Designing a minibinder against phosphopantetheine adenylyltransferase

The chemical problem at this site is that a binder has to satisfy an exposed strand edge, a stretch of greasy side chains and a rim of charges all at once. The strand offers backbone hydrogen bonds, the greasy patches offer surface to bury, and any charge that loses its water needs a partner in return. The target is phosphopantetheine adenylyltransferase from Succinivibrionaceae, an enzyme of coenzyme A biosynthesis. All structures and binding effects here are inferred by computation, not observed.

Target sequence: MLAVFPGTFDPFTKGHLDILKRAAKMVENITIAVCESPSKHTLFTLEQRVEMVKQCIHNPKINVIGFSGLLPNLLKELNADFLIRGVRNTIDFEYELSLTAMYRDFLPNLEVVMLPTDHKYSYISSTLVREIYKHGGDIKPYIPDEISSYFK

Starting binder, 69 residues: MSELEKIIEQIKKASPKAKKVLLNFLENSEPDDNIGVVFENVKDGRELYFSSDITEEEIEIIKEVLRSS

The predicted pose of the binder on its target:
């Protein structure tokens, strides 16, 4: 069985790593899909974000890929059984349910696995990390140690 | 109905692949790990909810239901 964990990951955070570690207890084969963001100005390039995520991964059964295009098309191409989503609050949960309806006709057998963010990471987002970094703040508490060197 | 009884009812209706990965999750988790999870199948609208408030004793009951289902 294959699970896909998609995101922009600009950057990959301790919150994302926690979700990945829990997903890895469920499914042996995971593809982390780092999404191109053509409508957004990212802090890191797609290639940088893929490499940063790879540096956090110590399990050879977890693949990391760059991806541009529609997520449902990727899920179909990979024959994914599961879509992994992290949720921080009720608003995130309702948003993810609305996207699930969009997959209905394309991927009728897809299971969406929503993993609540651990309370100790619930305040961490890539947006917060980018804002702290933009103002010269210390971002090391919010990101995996493996990628701290990318921020300086 | 208790929270445990609700979970058992949801498990009985869950897909085979959802049951398999849930059993893996519980077997690979330590007592203090966060086991919060929601499964959603968009076609059938089936949901399986776990909260992190489930006791170790309740987890063992759930594992036994999953193994027998």
């Amino acid at each position: 069985m294959l699970a896909v964990f998609p995101g922009t990951f600009d950057p990959f955070t301790k919150g994302h790593l926690d979700i990945l570690k829990r997903a890895a207890k469920m499914v042996e084969n995971i593809t982390i899909a780092v999404c191109e963001s053509p409508s957004k100005h990212t802090l890191f390039t797609l290639e940088q974000r893929v490499e940063m995520v790879k540096q956090c991964i110590h399990n050879p059964k977890i693949n990391v890929i760059g991806f541009s295009g529609l997520l449902p098309n990727l899920l179909k191409e990979l024959n994914a059984d599961f879509l992994i989503r992290g949720v921080r609050n009720t608003i995130d949960f309702e948003y993810e349910l609305s996207l699930t309806a969009m997959y209905r006709d394309f991927l009728p057998n897809l299971e969406v696995v929503m993993l609540p963010t651990d309370h100790k990471y619930s305040y961490i987002s890539s947006t917060l990390v980018r804002e702290i970094y933009k103002h010269g703040g210390d971002i090391k508490p919010y990101i995996p140690d493996e990628i701290s060197s990318y921020f300086k | 109905m208790s929270e445990l009884e609700k979970i058992i009812e949801q498990i009985k209706k869950a897909s085979p692949k959802a049951k398999k990965v849930l059993l893996n999750f519980l077997e690979n988790s330590e007592p203090d790990d966060n086991i919060g999870v929601v499964f959603e199948n968009v076609k059938d609208g089936r949901e399986l909810y776990f909260s992190s408030d489930i006791t170790e004793e309740e987890i063992e009951i759930i594992k036994e239901v999953l193994r027998s289902s």

In the starting model, the binder's first strand pairs with the target's strand edge, with backbone hydrogen bonds from binder Val38 to target Met114 and from binder Glu40 to target Val112. The binder's second helix lies across target Lys25, Met26 and Phe82. Salt bridges join binder Lys17 to target Asp81 and binder Asp33 to target Lys25. Each candidate below makes one or two swaps in the binder and is compared with the best design so far, from which it is built.

1. Per the model, binding after N24S moves sharply downward relative to the starting design. Binder Asn24, in the second helix, rests against target Met26 and hydrogen bonds to its backbone. Serine still touches Met26, but its hydrogen bond goes to the backbone of target Lys25. The likely lesson is about reach: serine is shorter, and a bond to the neighboring residue need not hold the helix equally well. Asn24 stays.

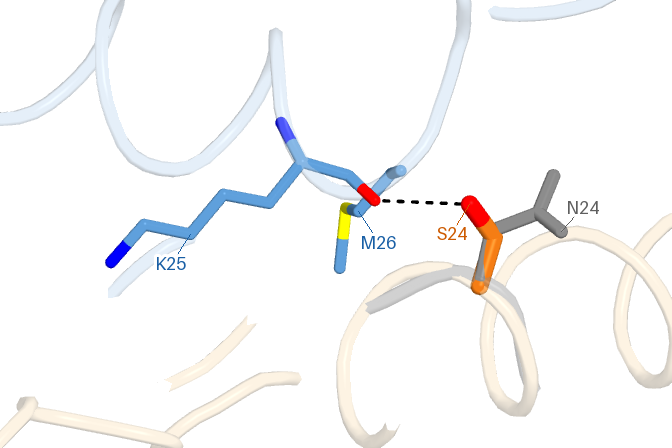
The N24S swap beside target Lys25 and Met26, with the old side chain in gray, the new one in orange and target residues in blue. Here and below, any dashes link polar atoms that lie close in one sampled model; the text goes by what most predictions agree on, which may be fewer bonds.

2. So here's the deal with the G36V plus E40D candidate: it is predicted to bind much worse. Binder Gly36, in the loop before the first strand, only grazes the target, whereas valine there meets target Met26. On the strand, Glu40 lies against target Leu97 and Thr100 and pairs with the Val112 backbone. Asp40 gives all that up, makes a backbone hydrogen bond with target Arg104 and puts its negative charge near target Glu111.

Elsewhere, binder Val37 picks up target Met114 and binder Phe39 picks up target Phe93, while Phe25 and Asn34 lose target Arg22. This looks like a strand slipping out of register, with charge repulsion on top, though neither swap can be blamed alone. Both are dropped.

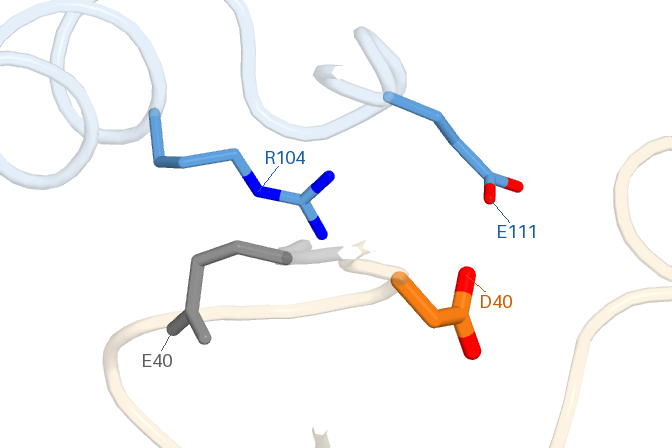
E40D with target Arg104 and Glu111, the old binder laid onto the new pose.

3. If F25Y and F39I are made, binding is expected to be better. In the second helix, Tyr25 keeps the phenylalanine's contacts with target Arg22, Lys25 and Met26 and adds a hydrogen bond to Arg22. On the first strand, Ile39 sits against target Val113 just as Phe39 does.

The neighbors adjust too. Target Arg22 gains a hydrogen bond to the backbone of binder Gly36 and loses the one to Asn34. Binder Glu40 leaves target Leu97 and hydrogen bonds to Thr100, and binder Val37 leaves target Met26. A ring with a polar tip plausibly suits this partly greasy, partly charged patch, but the credit cannot be divided between the swaps. Both are carried forward.

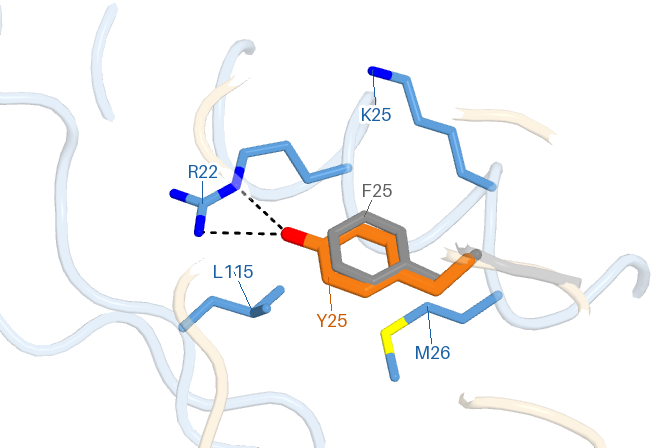
F25Y among target Arg22, Lys25, Met26 and Leu115.

4. Modelled binding after A18D falls far below that of the best design so far. Binder Ala18, in the second helix, is in only faint contact with target Phe82 and Glu111. With aspartate there, the model finds no reliable placement for the binder, so there are no new contacts to read. A carboxylate wedged between an aromatic ring and another acid would probably be costly, and the extra size may matter as well. Ala18 stays.

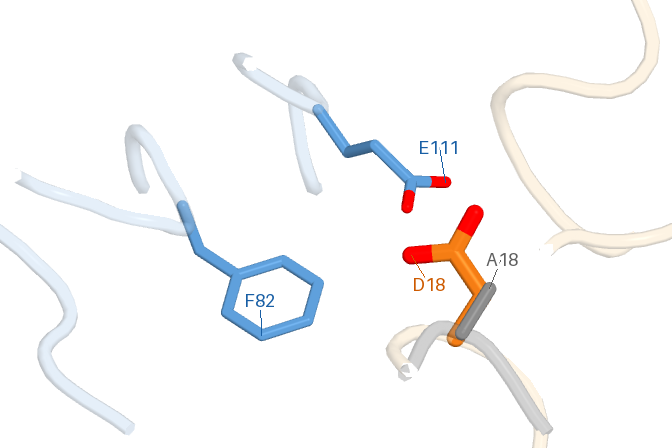
A18D near target Phe82 and Glu111, the variant laid onto the earlier design's pose.

5. Here's the deal with N28G plus N41F: predicted binding is much worse. Binder Asn28, in the second helix, touches target Lys25 and hydrogen bonds to its backbone, while Asn41 on the first strand lies against target Glu111. The candidate's complex is too uncertain to interpret. Glycine removes a hydrogen-bonding side chain and tends to loosen helices, and phenylalanine brings a bulky nonpolar ring toward an acid, so either could be responsible. Neither is kept.

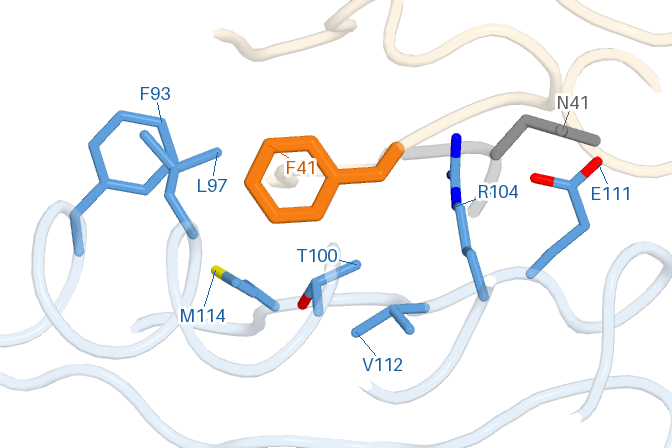
N41F with surrounding target residues, including Thr100, Arg104, Glu111 and Val112.

6. If E40V is made, the model expects better binding. In the best design so far, binder Glu40 hydrogen bonds to target Thr100 and pairs with the backbone of Val112. Valine keeps the backbone pairing and trades the Thr100 hydrogen bond for packing against both Leu97 and Thr100, while binder Val42 loses its own contact with Thr100.

Valine favors strand geometry and can cover a leucine without the cost of dehydrating a charge, which probably explains the gain. That reading also fits the aspartate in candidate 2, although a second swap clouds that comparison. E40V is carried forward with F25Y and F39I.

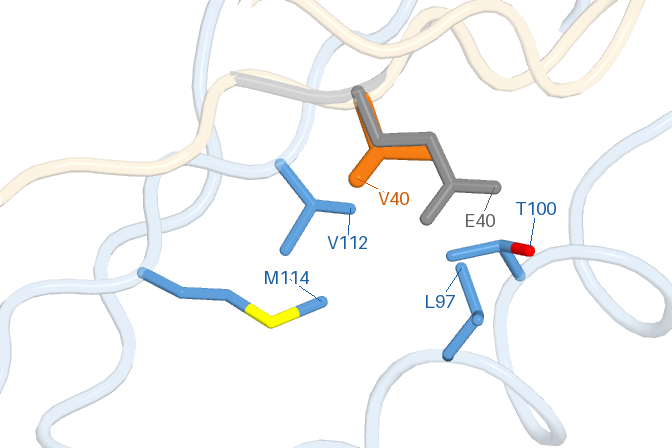
E40V with target Leu97, Thr100, Val112 and Met114.

7. Per the model, D33I moves binding downward. Binder Asp33, in the loop after the second helix, forms a salt bridge with target Lys25. Isoleucine cannot pair with that charge and finds no lasting contact of its own. A new backbone hydrogen bond between binder Lys43 and target Arg104 apparently does not make up for the lost ion pair. Asp33 stays.

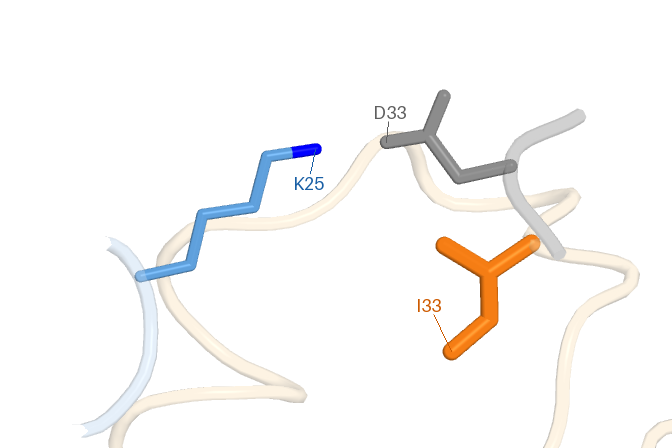
D33I beside target Lys25.

8. With the E3L plus E47Q candidate, the deal is that predicted binding stays about the same. Binder position 3, in the first helix, does not engage the target as either glutamate or leucine. Position 47, on the second strand, just brushes target Phe93 and Leu97 whether it is an acid or an amide. Neither seems close enough to the action for these swaps to count, and neither is kept.

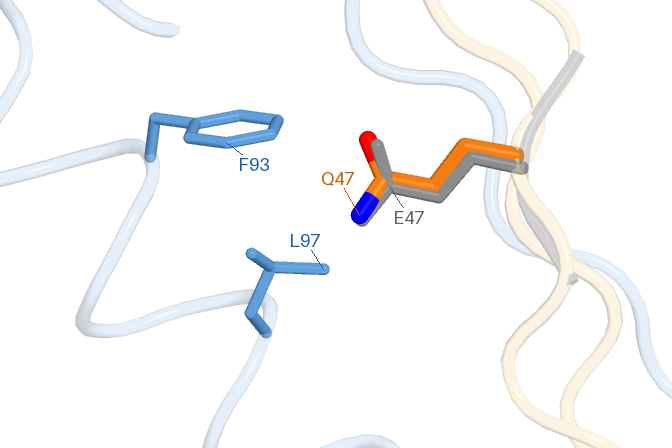
E47Q near target Phe93 and Leu97.

9. If V21A is made, binding is predicted to be comparable. Binder Val21, in the second helix, nestles among target Met1, Met26, Val27 and Phe82. Alanine loses Met1 and Val27 but still reaches Met26 and Phe82. The retained contacts may be the useful ones, so a residue that touches a lot is not necessarily irreplaceable. With no gain on offer, Val21 stays.

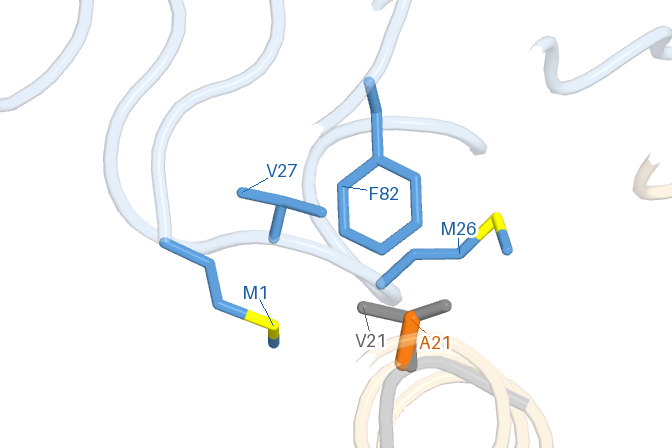
V21A among target Met1, Met26, Val27 and Phe82.

10. Computed binding after I35Q and V38I moves neither up nor down. Binder loop position 35 has no persistent target contact before or after. On the first strand, Ile38 does what valine does, leaning on target Phe93 and pairing with the Met114 backbone. Binder Val37 regains target Met26 and binder Lys43 adds a backbone hydrogen bond with target Arg104, without any evident benefit. Neither swap is adopted.

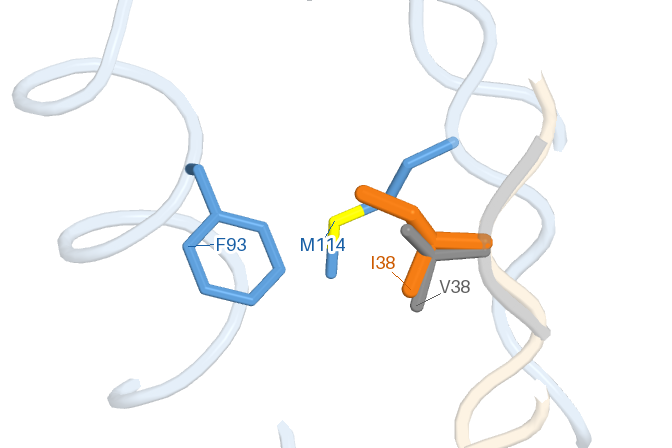
V38I with target Phe93 and Met114.

11. So here's the deal with V42A: in the model, it binds about the same. Binder Val42, in the loop after the first strand, now touches target Tyr103, Arg104 and Leu110 and shares a backbone hydrogen bond with Leu110. Alanine gives up only the Arg104 contact. A methyl group and an intact backbone bond appear to be enough here, but Val42 remains in the design.

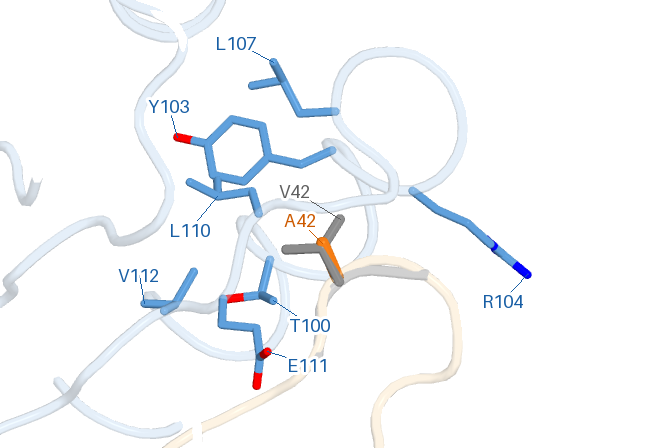
V42A with nearby target residues, including Tyr103, Arg104 and Leu110.

12. If V38I is made alone, the expected binding is comparable. Isoleucine preserves the valine's contact with target Phe93 and its backbone bond to Met114, and this time also packs against Met114. Both residues are branched, nonpolar and comfortable in a strand, and the extra carbon seems to buy little. Val38 stays.

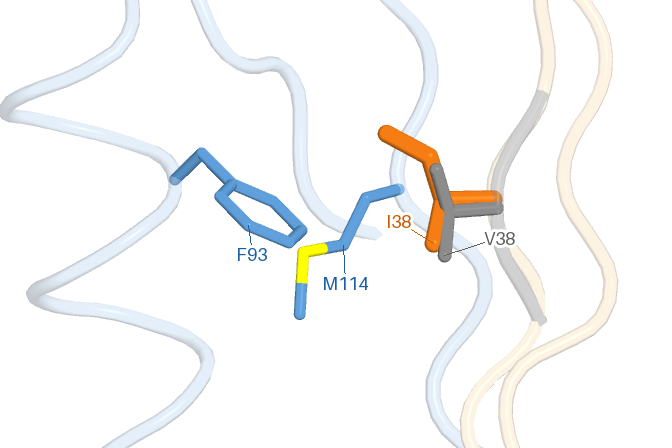
The V38I swap beside target Phe93 and Met114.

13. Per the model, combining V21A and V42A leaves binding level with the best design so far. As in the single swaps, Ala21 loses target Met1 and Val27 but holds Met26 and Phe82, and Ala42 loses target Arg104 but holds Tyr103 and Leu110. Binder Ile39 also reaches target Met26, and binder Asn41 hydrogen bonds to target Glu111. Those additions may compensate, or the trimmed contacts may simply be worth little. Both valines are retained.

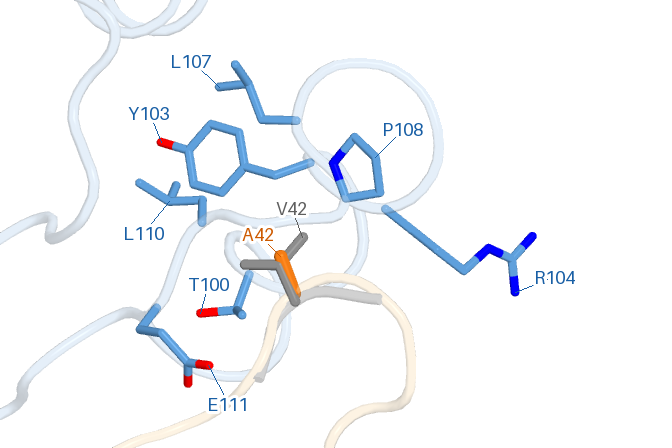
V42A amid target residues including Tyr103, Arg104, Leu110 and Glu111.

14. The deal with N28P plus K43L is that predicted binding is much worse. Binder Asn28 normally hydrogen bonds to the backbone of target Lys25, while loop residue Lys43 only skims target Arg104 and Pro108. No trustworthy bound arrangement emerges for the candidate. Proline removes the asparagine's amide and can distort a helix, and leucine makes a polar loop position greasy. Candidate 5 also loses Asn28 and fares similarly, which is suggestive, but neither case isolates it. Both swaps are dropped.

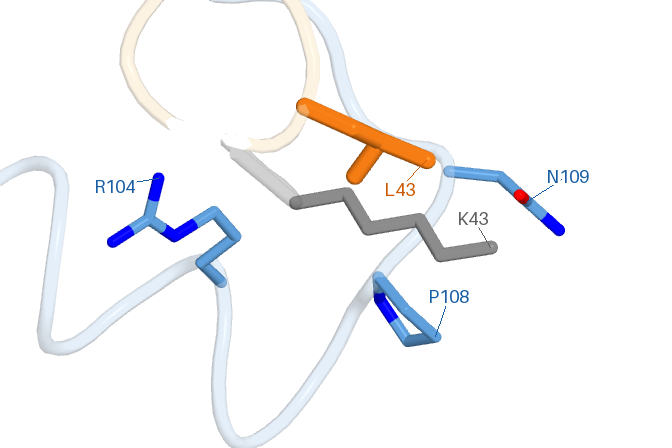
K43L near target Arg104, Pro108 and Asn109.

15. If V42F is made, binding is predicted to be poorer. Like valine, phenylalanine in this loop touches target Tyr103 and Leu110 and keeps the backbone bond to Leu110. It loses target Arg104 but reaches Thr100 and Val112. Binder Asn41 also gains a hydrogen bond to target Glu111, and binder Tyr49 meets target Phe93.

The contacts alone do not explain the decline, particularly since alanine loses Arg104 without penalty. One possibility is that the ring is too bulky to fit without strain. Val42 stays.

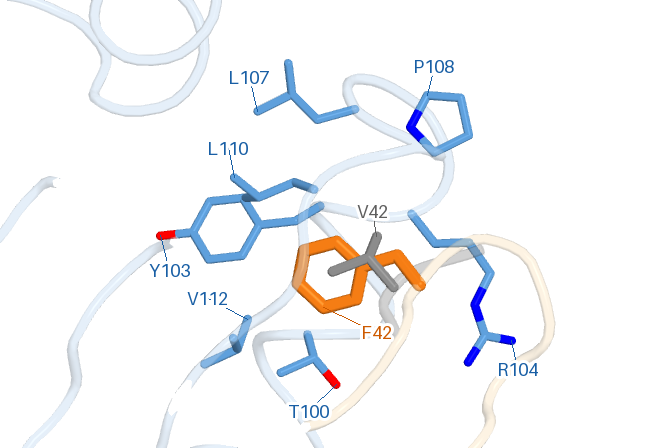
V42F with target residues including Thr100, Tyr103, Arg104, Leu110 and Val112.

16. Modelled binding after G36D shifts neither up nor down. Binder Gly36 sits in a loop at the fringe of target Arg22, Leu115 and Pro116. Aspartate makes firmer contact with Pro116, and binder Asn34 gains a hydrogen bond to target Asp118. There seems to be room for a side chain here, even a charged one, but no net reward for this one. Gly36 stays.

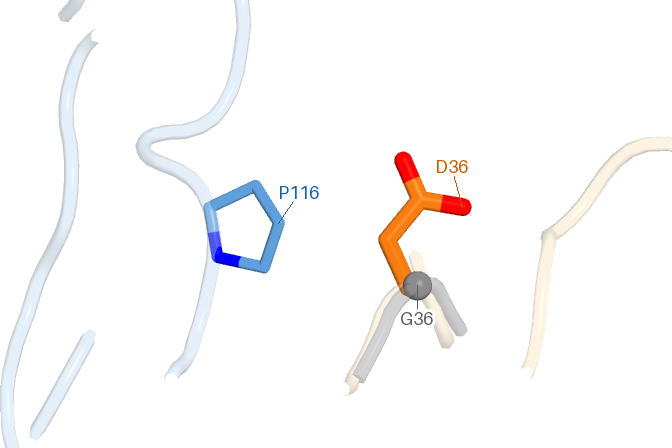
G36D beside target Pro116.

17. Here's the deal with V38I plus D53E: it is computed to bind about the same. Ile38 again reproduces the valine's contact with target Phe93 and its backbone pairing with Met114. Binder position 53, in a loop, makes no sustained contact with the target as either acid. These conservative swaps leave the interface chemistry essentially intact, and neither is carried forward.

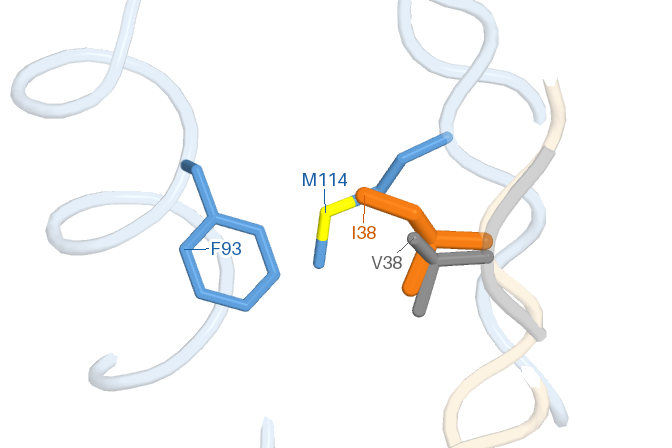
V38I alongside target Phe93 and Met114.

18. If A18M and K43I are made, binding is expected to be far poorer. Where Ala18 hardly reaches the target from the second helix, methionine presses against target Phe82, Glu111 and Val113. Loop position 43 stays marginal, brushing target Pro108 and Asn109 in place of Arg104 and Pro108.

The added contacts do not account for the loss. Crowding at position 18 would fit both this result and A18D, but this candidate also shares a greasy replacement for Lys43 with candidate 14, so the cause stays open. Neither swap is kept.

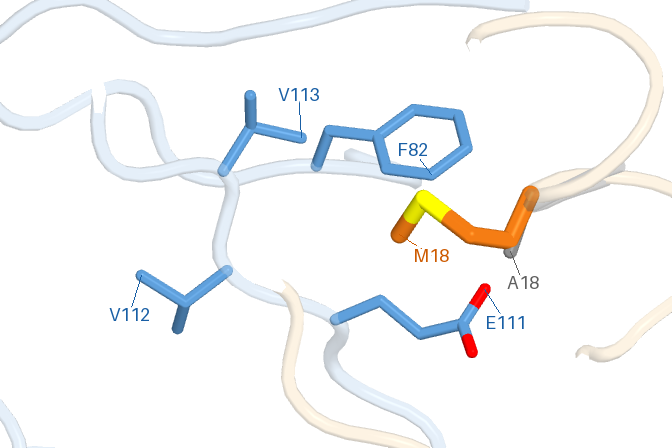
A18M with target Phe82, Glu111, Val112 and Val113.

19. Per the model, binding after E47A holds about steady. Binder Glu47, on the second strand, has only glancing contact with target Phe93 and Leu97, and alanine loses even that. Together with the glutamine in candidate 8, this suggests that neither the charge nor the length of this side chain contributes much. Glu47 stays.

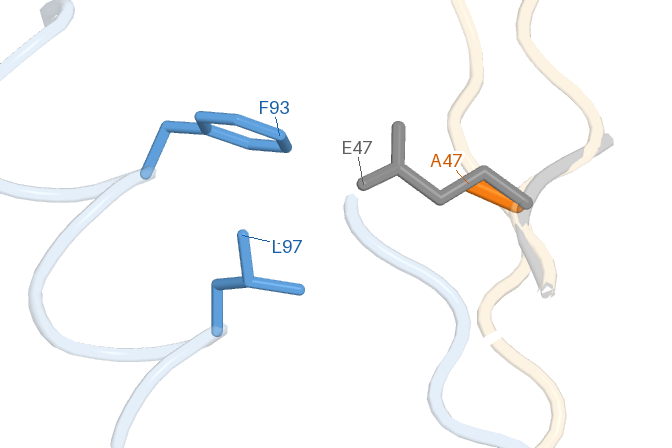
E47A near target Phe93 and Leu97.

The best design overall is candidate 6, carrying F25Y, F39I and E40V. It is predicted to bind far better than the starting design, and its interface is modelled with confidence.

Final sequence: MSELEKIIEQIKKASPKAKKVLLNYLENSEPDDNIGVVIVNVKDGRELYFSSDITEEEIEIIKEVLRSS

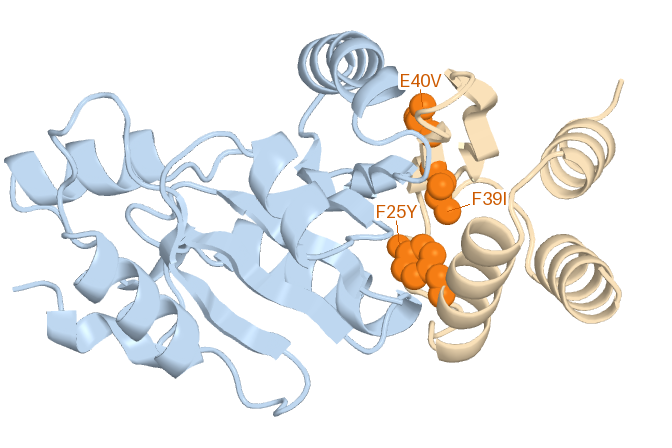
The whole final complex, with the target in pale blue, the binder in pale orange and the side chains that differ from the start as orange spheres.

So what does this target want? The predictions favor a binder strand that pairs with the backbone of target Val112 and Met114 and presents branched, nonpolar side chains. Binder Val37 covers target Leu115, valine or isoleucine at 38 covers Phe93, Ile39 covers Val113, and Val40 covers Leu97 and Thr100. Valine in place of glutamate at 40 is the one gain traced to a single swap. Just past the strand, binder position 42 bonds to the backbone of target Leu110 and does as well with alanine as with valine.

Along the second helix, the predictions favor a small alanine at 18, valine or alanine at 21, and asparagine at 24 to reach the backbone of target Met26. Binder Asn28 also looks worth keeping, on less direct evidence. Tyr25 supplies a ring against target Arg22, Lys25 and Met26, although its benefit is seen only together with Ile39, and its hydrogen bond to Arg22 does not appear in the final model. At the rim, binder Asp33 is favored opposite target Lys25. The links from binder Ser15 to target Glu111 and from binder Lys17 to target Asp81 persist but are untested.

The things to avoid, by these predictions, are an acid at binder position 18 or 40, a large ring at 42, shortening Asn24 to serine and giving up the Asp33 salt bridge. Bulk at 18 or 41, glycine or proline at 28, and greasy residues at 43 are suspect, though the evidence comes mostly from paired swaps. The swaps tried at 3, 35, 47 and 53 make little difference. Overall, the predictions favor an intact strand register, modest nonpolar side chains and well-placed polar partners over simply adding contact.